# Side-chain substitutions in a nanobody designed against an RNase P protein

The target was the ribonuclease P protein component from Negativicutes.

Target sequence: MVKRFTLPKCGRLCQTKSFQAVYRSGKSYTNKLLVLYVLPNRSGKRRIGFAAGKRLGPAVVRNRLKRLLREAYRLHQGEILNGVDLVLVARQPLVKAGQAQTTKAFLEICSKAKLMAEKL

Starting nanobody, numbered sequentially like the target: QVQLQESGGGLVQPGGSLRLSCSASGSVFDIIEMGWYRQALGKQRELVANITYSGTPLYIDSVKGRFTISRDNAKNMVYLQMNSLKPEDTAVYFCNAVKLTDVERLDLDDYWGQGTQVTVSS

Predicted structure:
Amino acid sequence: MVKRFTLPKCGRLCQTKSFQAVYRSGKSYTNKLLVLYVLPNRSGKRRIGFAAGKRLGPAVVRNRLKRLLREAYRLHQGEILNGVDLVLVARQPLVKAGQAQTTKAFLEICSKAKLMAEKL
Amino acid sequence: QVQLQESGGGLVQPGGSLRLSCSASGSVFDIIEMGWYRQALGKQRELVANITYSGTPLYIDSVKGRFTISRDNAKNMVYLQMNSLKPEDTAVYFCNAVKLTDVERLDLDDYWGQGTQVTVSS
């Protein structure tokens, strides 16, 4: 038997329903740069998606914004609690932000959401 | 495909109130945010307020405390209660809906209404 959590029964449709559940049933948190949706899960793992809407600019701009968010997460993911599904959405002011501002906003919104783990 | 229909605009005196309504129809299941933008004559369209699916609102500073955004997810409606209106609030107000269109890449599309005029003048 392949790993339970890495062999979804419906493939992409299961993933689609998971992200839909996050924004429809999860709690949301907002700061100047970001929106964060948080839904507890039963897997004990953490999953995250990064979104940037088309009103923020052309694809090159939106891909840059997603990269900024992904890098902030990559460098600090060990500080975030497990057992949650997350969707992180860029807001318009992030268009003018650099990595340092993005990382600060990410950690701030995670703290607001009570997702920061204490180092053991 | 999302269609947005605004109502509630009009002419009011300074200090007055208006309530804007917007209904979304069509493929509305994956709408994650709804909101209001405005465009004054000679200016770019700007955010006024938006609200997440779970009901978390966001306002620009110039309308905080005067405007209230709310949504009814069962009816796919968003509302903007505008109190203490000022001449600088005069603009065309556009309803906006943000829809998830690609779950793997988390692509979001914007949909817009045709706009409703709000005029605040003595």

Every structure and outcome here came from a prediction model, and no binding was measured.

## 1. N96→E

We begin in CDR3, where N96→E left the design about level with the starting baseline in the prediction. The asparagine had only grazed R55, on a target helix, and the glutamate formed a salt bridge with it. The binder's I32 and L108 also picked up contacts.

Why no gain? Perhaps because R55 already had acidic partners in the binder's E33 and D110, leaving little for another to add. The baseline kept N96.

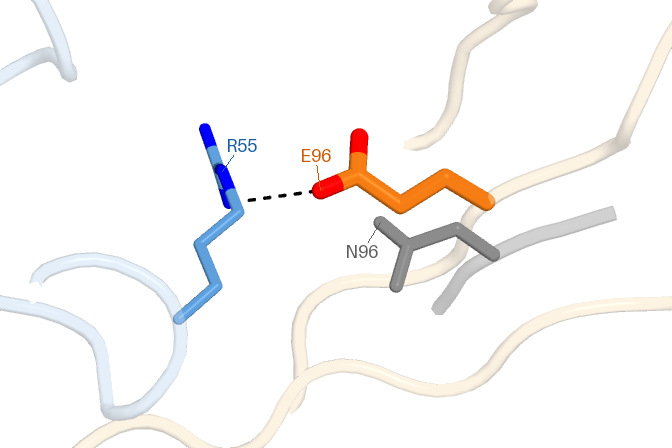
N96→E beside target R55, with the old side chain gray, the new one orange and target residues blue. Each close-up shows one of several predicted models, with close polar atoms joined by dashes; the text counts only contacts that most of the models share.

## 2. L58→Y

With L58→Y, in CDR2, the design came out ahead in the prediction. Leucine had rested against the target's R91, while tyrosine kept that contact and reached K32 too. Elsewhere, the binder's T56 settled against target S28, and its V103 lost touch with target F19.

Lysine and arginine have long, partly nonpolar stems, and a broad ring can plausibly cover more of them than leucine can. Y58 entered the baseline.

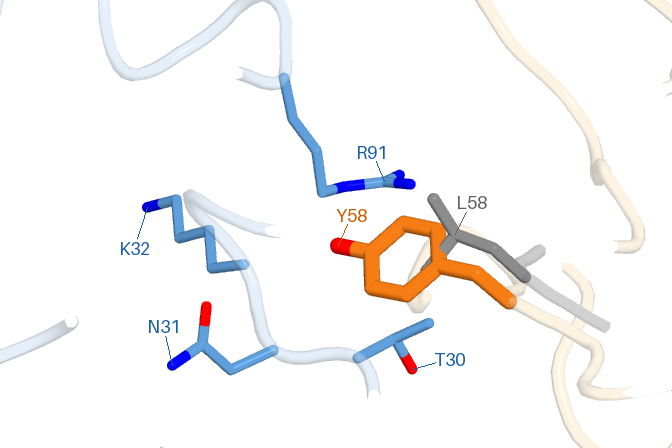
L58→Y with target T30, N31, K32 and R91.

## 3. T52→A

The CDR2 substitution T52→A made the nanobody far less likely to bind, by the model. Threonine had hydrogen-bonded to the target's S28 and nestled against both S28 and the target's Y37. Alanine hardly reached either.

The losses spread: binder S54 and T56 each lost hydrogen bonding to S28, and binder E33 lost its salt bridge to R55. A new hydrogen bond from Y58 to target R91 did not compensate. This suggests that threonine helped seat the whole loop on the target's strand, and it was retained.

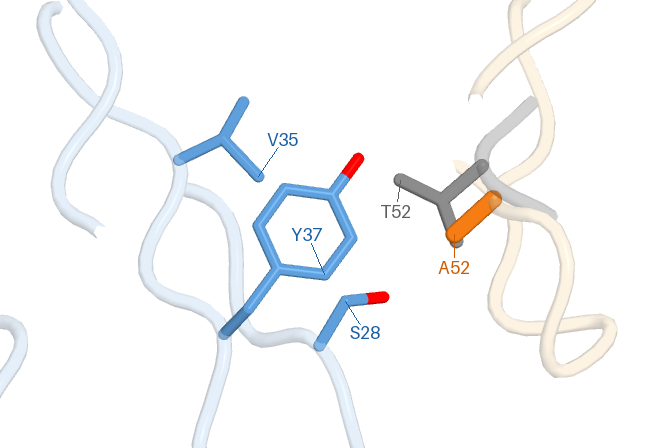
T52→A with target S28, V35 and Y37.

## 4. V103→A

Next, V103→A in CDR3 put the design ahead of the baseline in the prediction. Valine had leaned on T16, in a target helix. With alanine, the residue lay against target Q20 and made a backbone-to-backbone hydrogen bond with target F19. The binder's D30 also pressed against Q20.

Removing a branched side chain may have let the loop's backbone approach the helix more closely. A103 was carried forward.

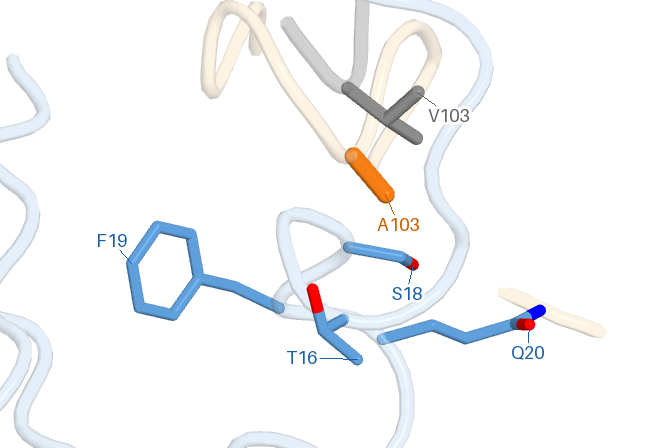
V103→A with target T16, S18, F19 and Q20.

## 5. S54→D

By the model, S54→D in CDR2 made binding more likely. Serine had offered a hydrogen bond to the target's S28. Aspartate kept it, also bonded to the S28 backbone, and fitted against K27 and S28. The binder's framework Y37 gained packing against target R55.

A carboxylate accepts hydrogen bonds through both oxygens, which probably suited this stretch of strand. The positive charge of K27 may have helped, although no salt bridge appeared. The baseline now held Y58, A103 and D54.

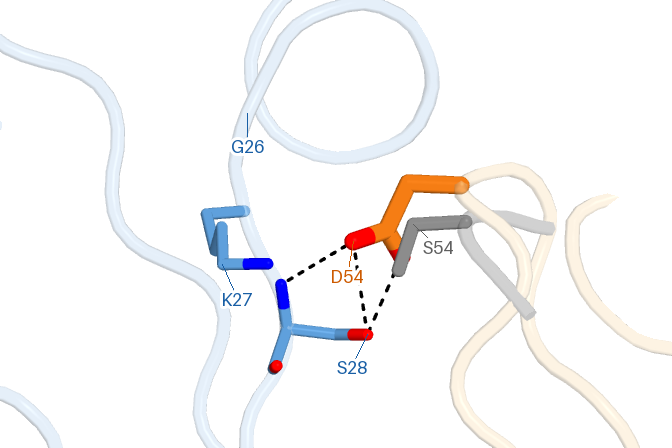
S54→D with target G26, K27 and S28.

## 6. D54→G

At the same position, D54→G fell far behind in the prediction. Aspartate's hydrogen bonds to target S28 and its packing along K27 and S28 disappeared, and glycine made no lasting contact. Binder Y37 also stopped packing against R55.

The missing side chain is the simplest explanation, though glycine may also have loosened the loop. D54 stayed.

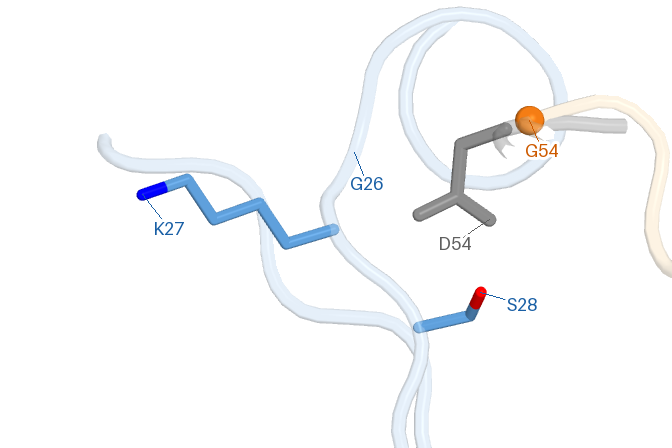
D54→G with target G26, K27 and S28.

## 7. T101→I

The prediction hardly moved with T101→I, in CDR3. Threonine had no consistent contact with the target, and isoleucine merely brushed the target's K54, while binder Y37 lost its packing against R55. Extra hydrophobic bulk apparently had little to engage here, and the baseline was unchanged.

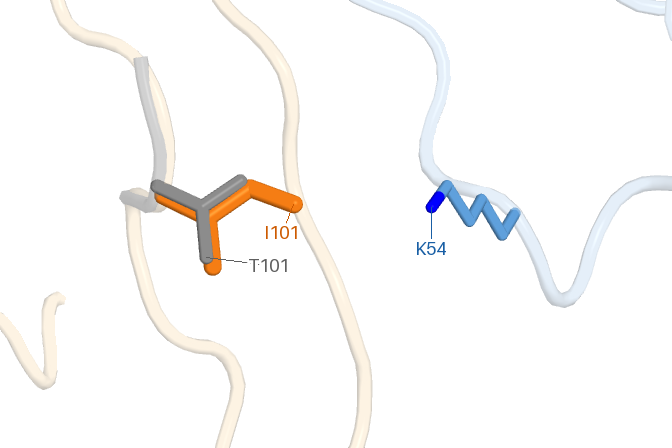
T101→I near target K54.

## 8. L100→Y

Next door, L100→Y left the nanobody less likely to bind, according to the model. Leucine had sat against Y23 on the target helix. Tyrosine touched both Y23 and Q20, and the binder's D107 gained a salt bridge to target K66.

These added contacts do not explain the setback. The ring may have fitted awkwardly, but that is a guess. L100 was kept.

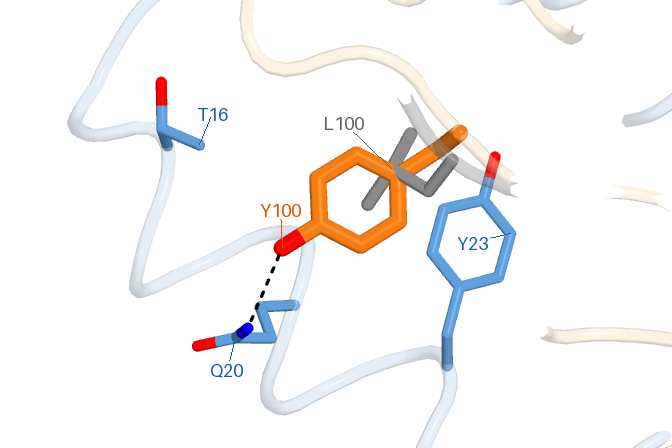
L100→Y with target T16, Q20 and Y23.

## 9. Y53→D

Back in CDR2, Y53→D came out far behind the baseline in the prediction. Tyrosine had lain against the target's R24 and hydrogen-bonded to it. You might expect an acid to pair with that arginine, but the nanobody shifted on the target, and aspartate bonded to target S28 and Y37 instead.

Binder T52 lost its hold on S28, and binder D30 its hydrogen bond to Q20, although I32 gained contact with target Y37. Aspartate seems to have competed for T52's partner while leaving R24 without the ring. Y53 remained.

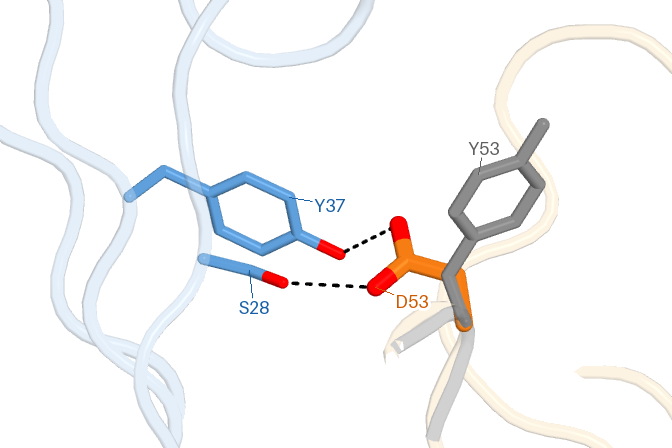
Y53→D with target S28 and Y37, the old binder laid onto the new pose.

## 10. Y53→R

With Y53→R, the design was about as likely to bind as the baseline, by the model. Arginine still lay against the target's R24, but lost tyrosine's hydrogen bond and brought like charges together. Binder E104 gained contacts with target K17 and S18, while binder D109 lost its packing against K54.

Arginines can stack through their flat ends despite their charge, so preserved packing may explain the tolerance. The baseline kept tyrosine.

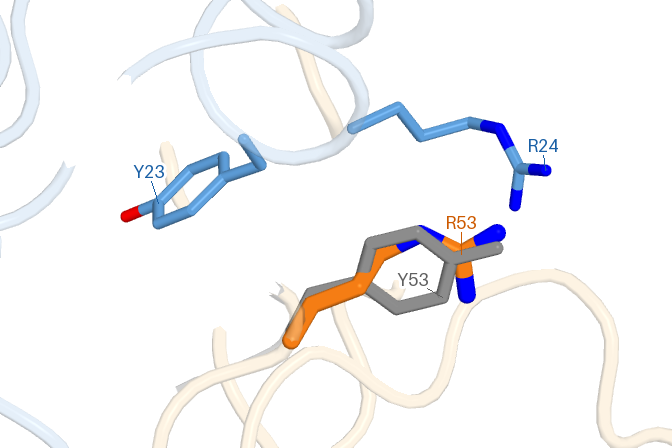
Y53→R with target Y23 and R24.

## 11. Y53→E

The substitution Y53→E made binding much less likely in the model. Glutamate gave up tyrosine's contacts with R24 and hydrogen-bonded to the target's Y37. As with aspartate, binder T52 let go of S28 and D30 lost its bond to Q20. New salt bridges, from binder D30 to R24 and binder E33 to R91, did not rescue the design.

Across these variants, position 53 appeared to need a side chain that lay along R24, whatever simple charge matching would suggest. Y53 stayed.

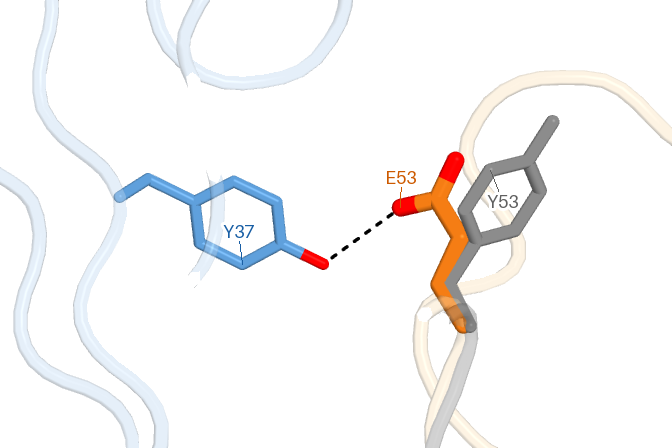
Y53→E with target Y37, the old binder laid onto the new pose.

## 12. Y58→Q

Returning to position 58, Y58→Q finished behind in the prediction. In the current baseline, tyrosine spanned the target's T30, K32 and R91. Glutamine kept T30 and R91, and even hydrogen-bonded to R91, but missed K32. That bond was apparently worth less than the ring's wider coverage, and Y58 was retained.

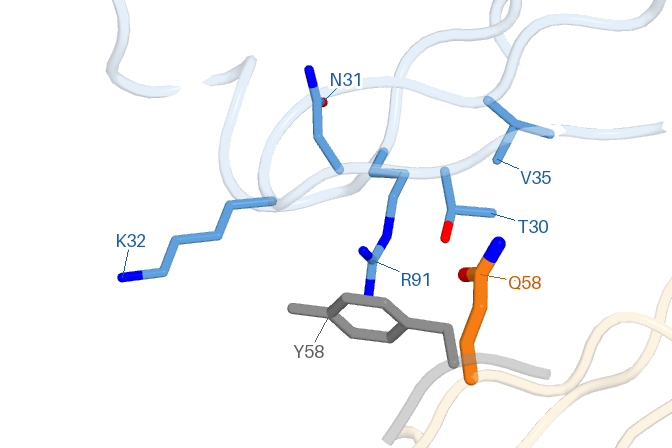
Y58→Q with target T30, N31, K32, V35 and R91.

## 13. D54→N

The model rated D54→N less likely to bind than the baseline. Asparagine is nearly the same shape as aspartate, yet it abandoned target K27 and S28 and hydrogen-bonded to the backbone of R24 and G26.

Swapping an oxygen for an amide nitrogen removes the charge and introduces a hydrogen-bond donor, which may have drawn the side chain toward different partners. D54 was kept.

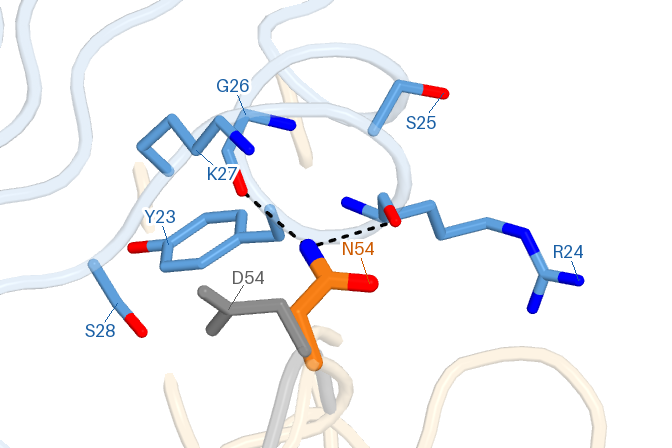
D54→N with target Y23, R24, S25, G26, K27 and S28.

## 14. Y58→L

Restoring the original residue with Y58→L set the design behind in the prediction. Leucine touched only the target's R91, giving up T30 and K32, and binder Y37 lost its packing against R55. The model's preference for tyrosine thus held with A103 and D54 present, and the baseline stood.

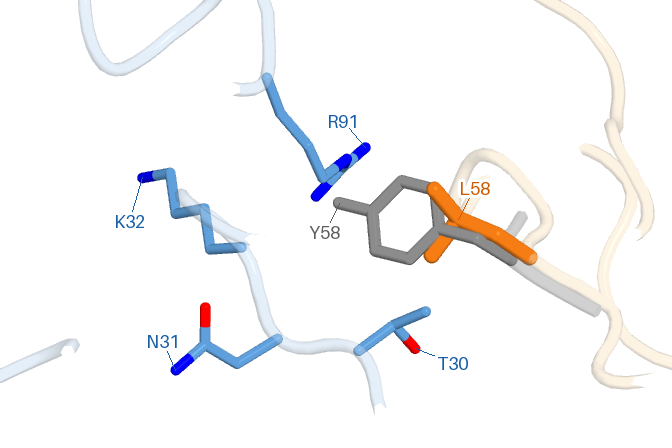
Y58→L with target T30, N31, K32 and R91.

## 15. Y58→E

After Y58→E, binding was less likely, by the model. Glutamate formed a salt bridge with the target's R91, but lost tyrosine's packing across T30, K32 and R91. Like leucine and glutamine, it failed to reach K32, which suggests that breadth of contact mattered more here than charge pairing. Y58 remained.

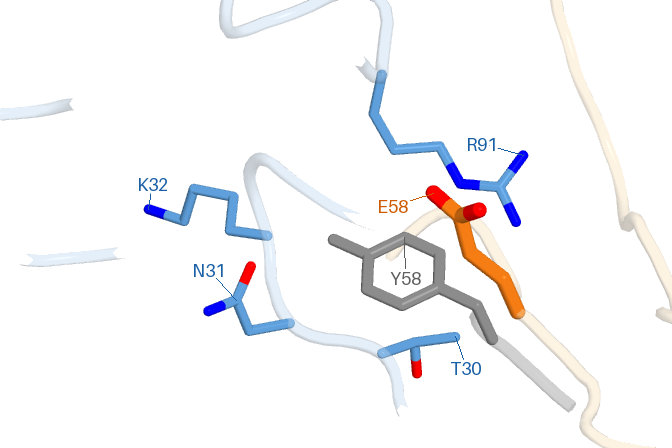
Y58→E with target T30, N31, K32 and R91.

## 16. T56→H

In CDR2, T56→H came out behind in the prediction. Threonine had tucked against the target's S28, hydrogen-bonding to both its side chain and its backbone. Histidine kept only the backbone bond and leaned on target T30 instead. A compact hydroxyl-bearing residue probably fitted S28 better than the larger ring, and T56 stayed.

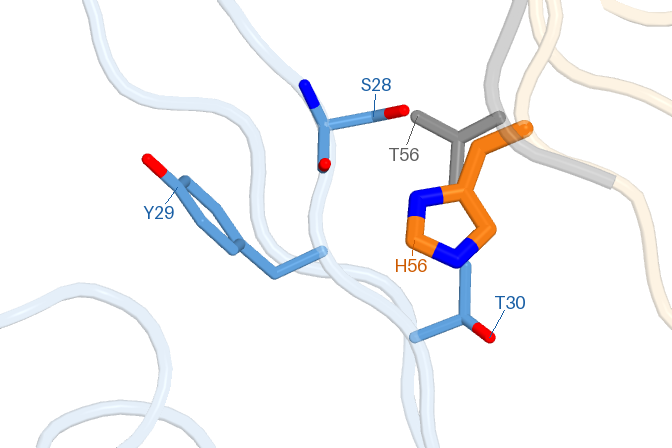
T56→H with target S28, Y29 and T30.

## What this target wants from a binder

The best design was the baseline reached in trial 5, carrying L58→Y, V103→A and S54→D. It came out far ahead of the starting nanobody in the prediction, with a confidently modelled interface.

Final sequence: QVQLQESGGGLVQPGGSLRLSCSASGSVFDIIEMGWYRQALGKQRELVANITYDGTPYYIDSVKGRFTISRDNAKNMVYLQMNSLKPEDTAVYFCNAVKLTDAERLDLDDYWGQGTQVTVSS

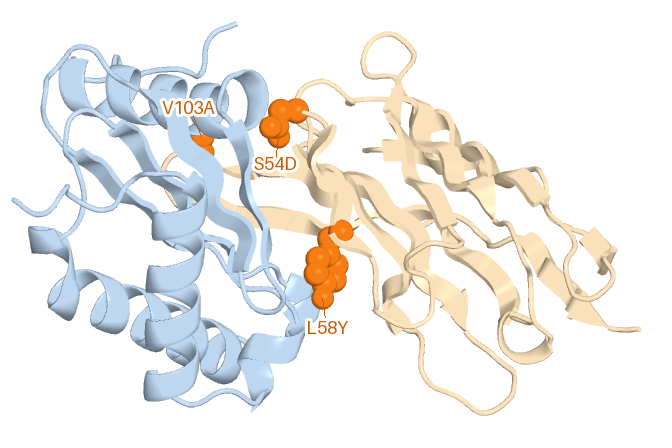
The final complex, with the target pale blue, the binder pale orange and the side chains that differ from the start as orange spheres.

The predictions favored a CDR2 fitted closely around the target's S28, with threonines at binder positions 52 and 56 and aspartate at 54. They favored a large side chain at 53, tyrosine or arginine, lying along target R24, and tyrosine at 58 spanning target T30, K32 and R91. In CDR3, they preferred leucine to tyrosine at 100 and alanine to valine at 103, although A103 was not among the final model's main contacts.

Other parts of the modelled interface were never varied, so their importance is inferred from contacts alone. Binder F29, D30 and I32 met the target helix at Q20, Y23 and R24. Binder L106 and L108 supplied hydrophobic contact around target F19, F50 and A51, while D109 and D110 formed salt bridges with target K54 and R55.

The predictions argued against stripping the side chains from binder positions 52 and 54, placing an acid at 53, or trading the ring at 58 for a hydrogen bond or salt bridge. Although this surface is rich in lysine and arginine, added negative charge was favored only at 54, where it came with close packing and hydrogen bonds to S28.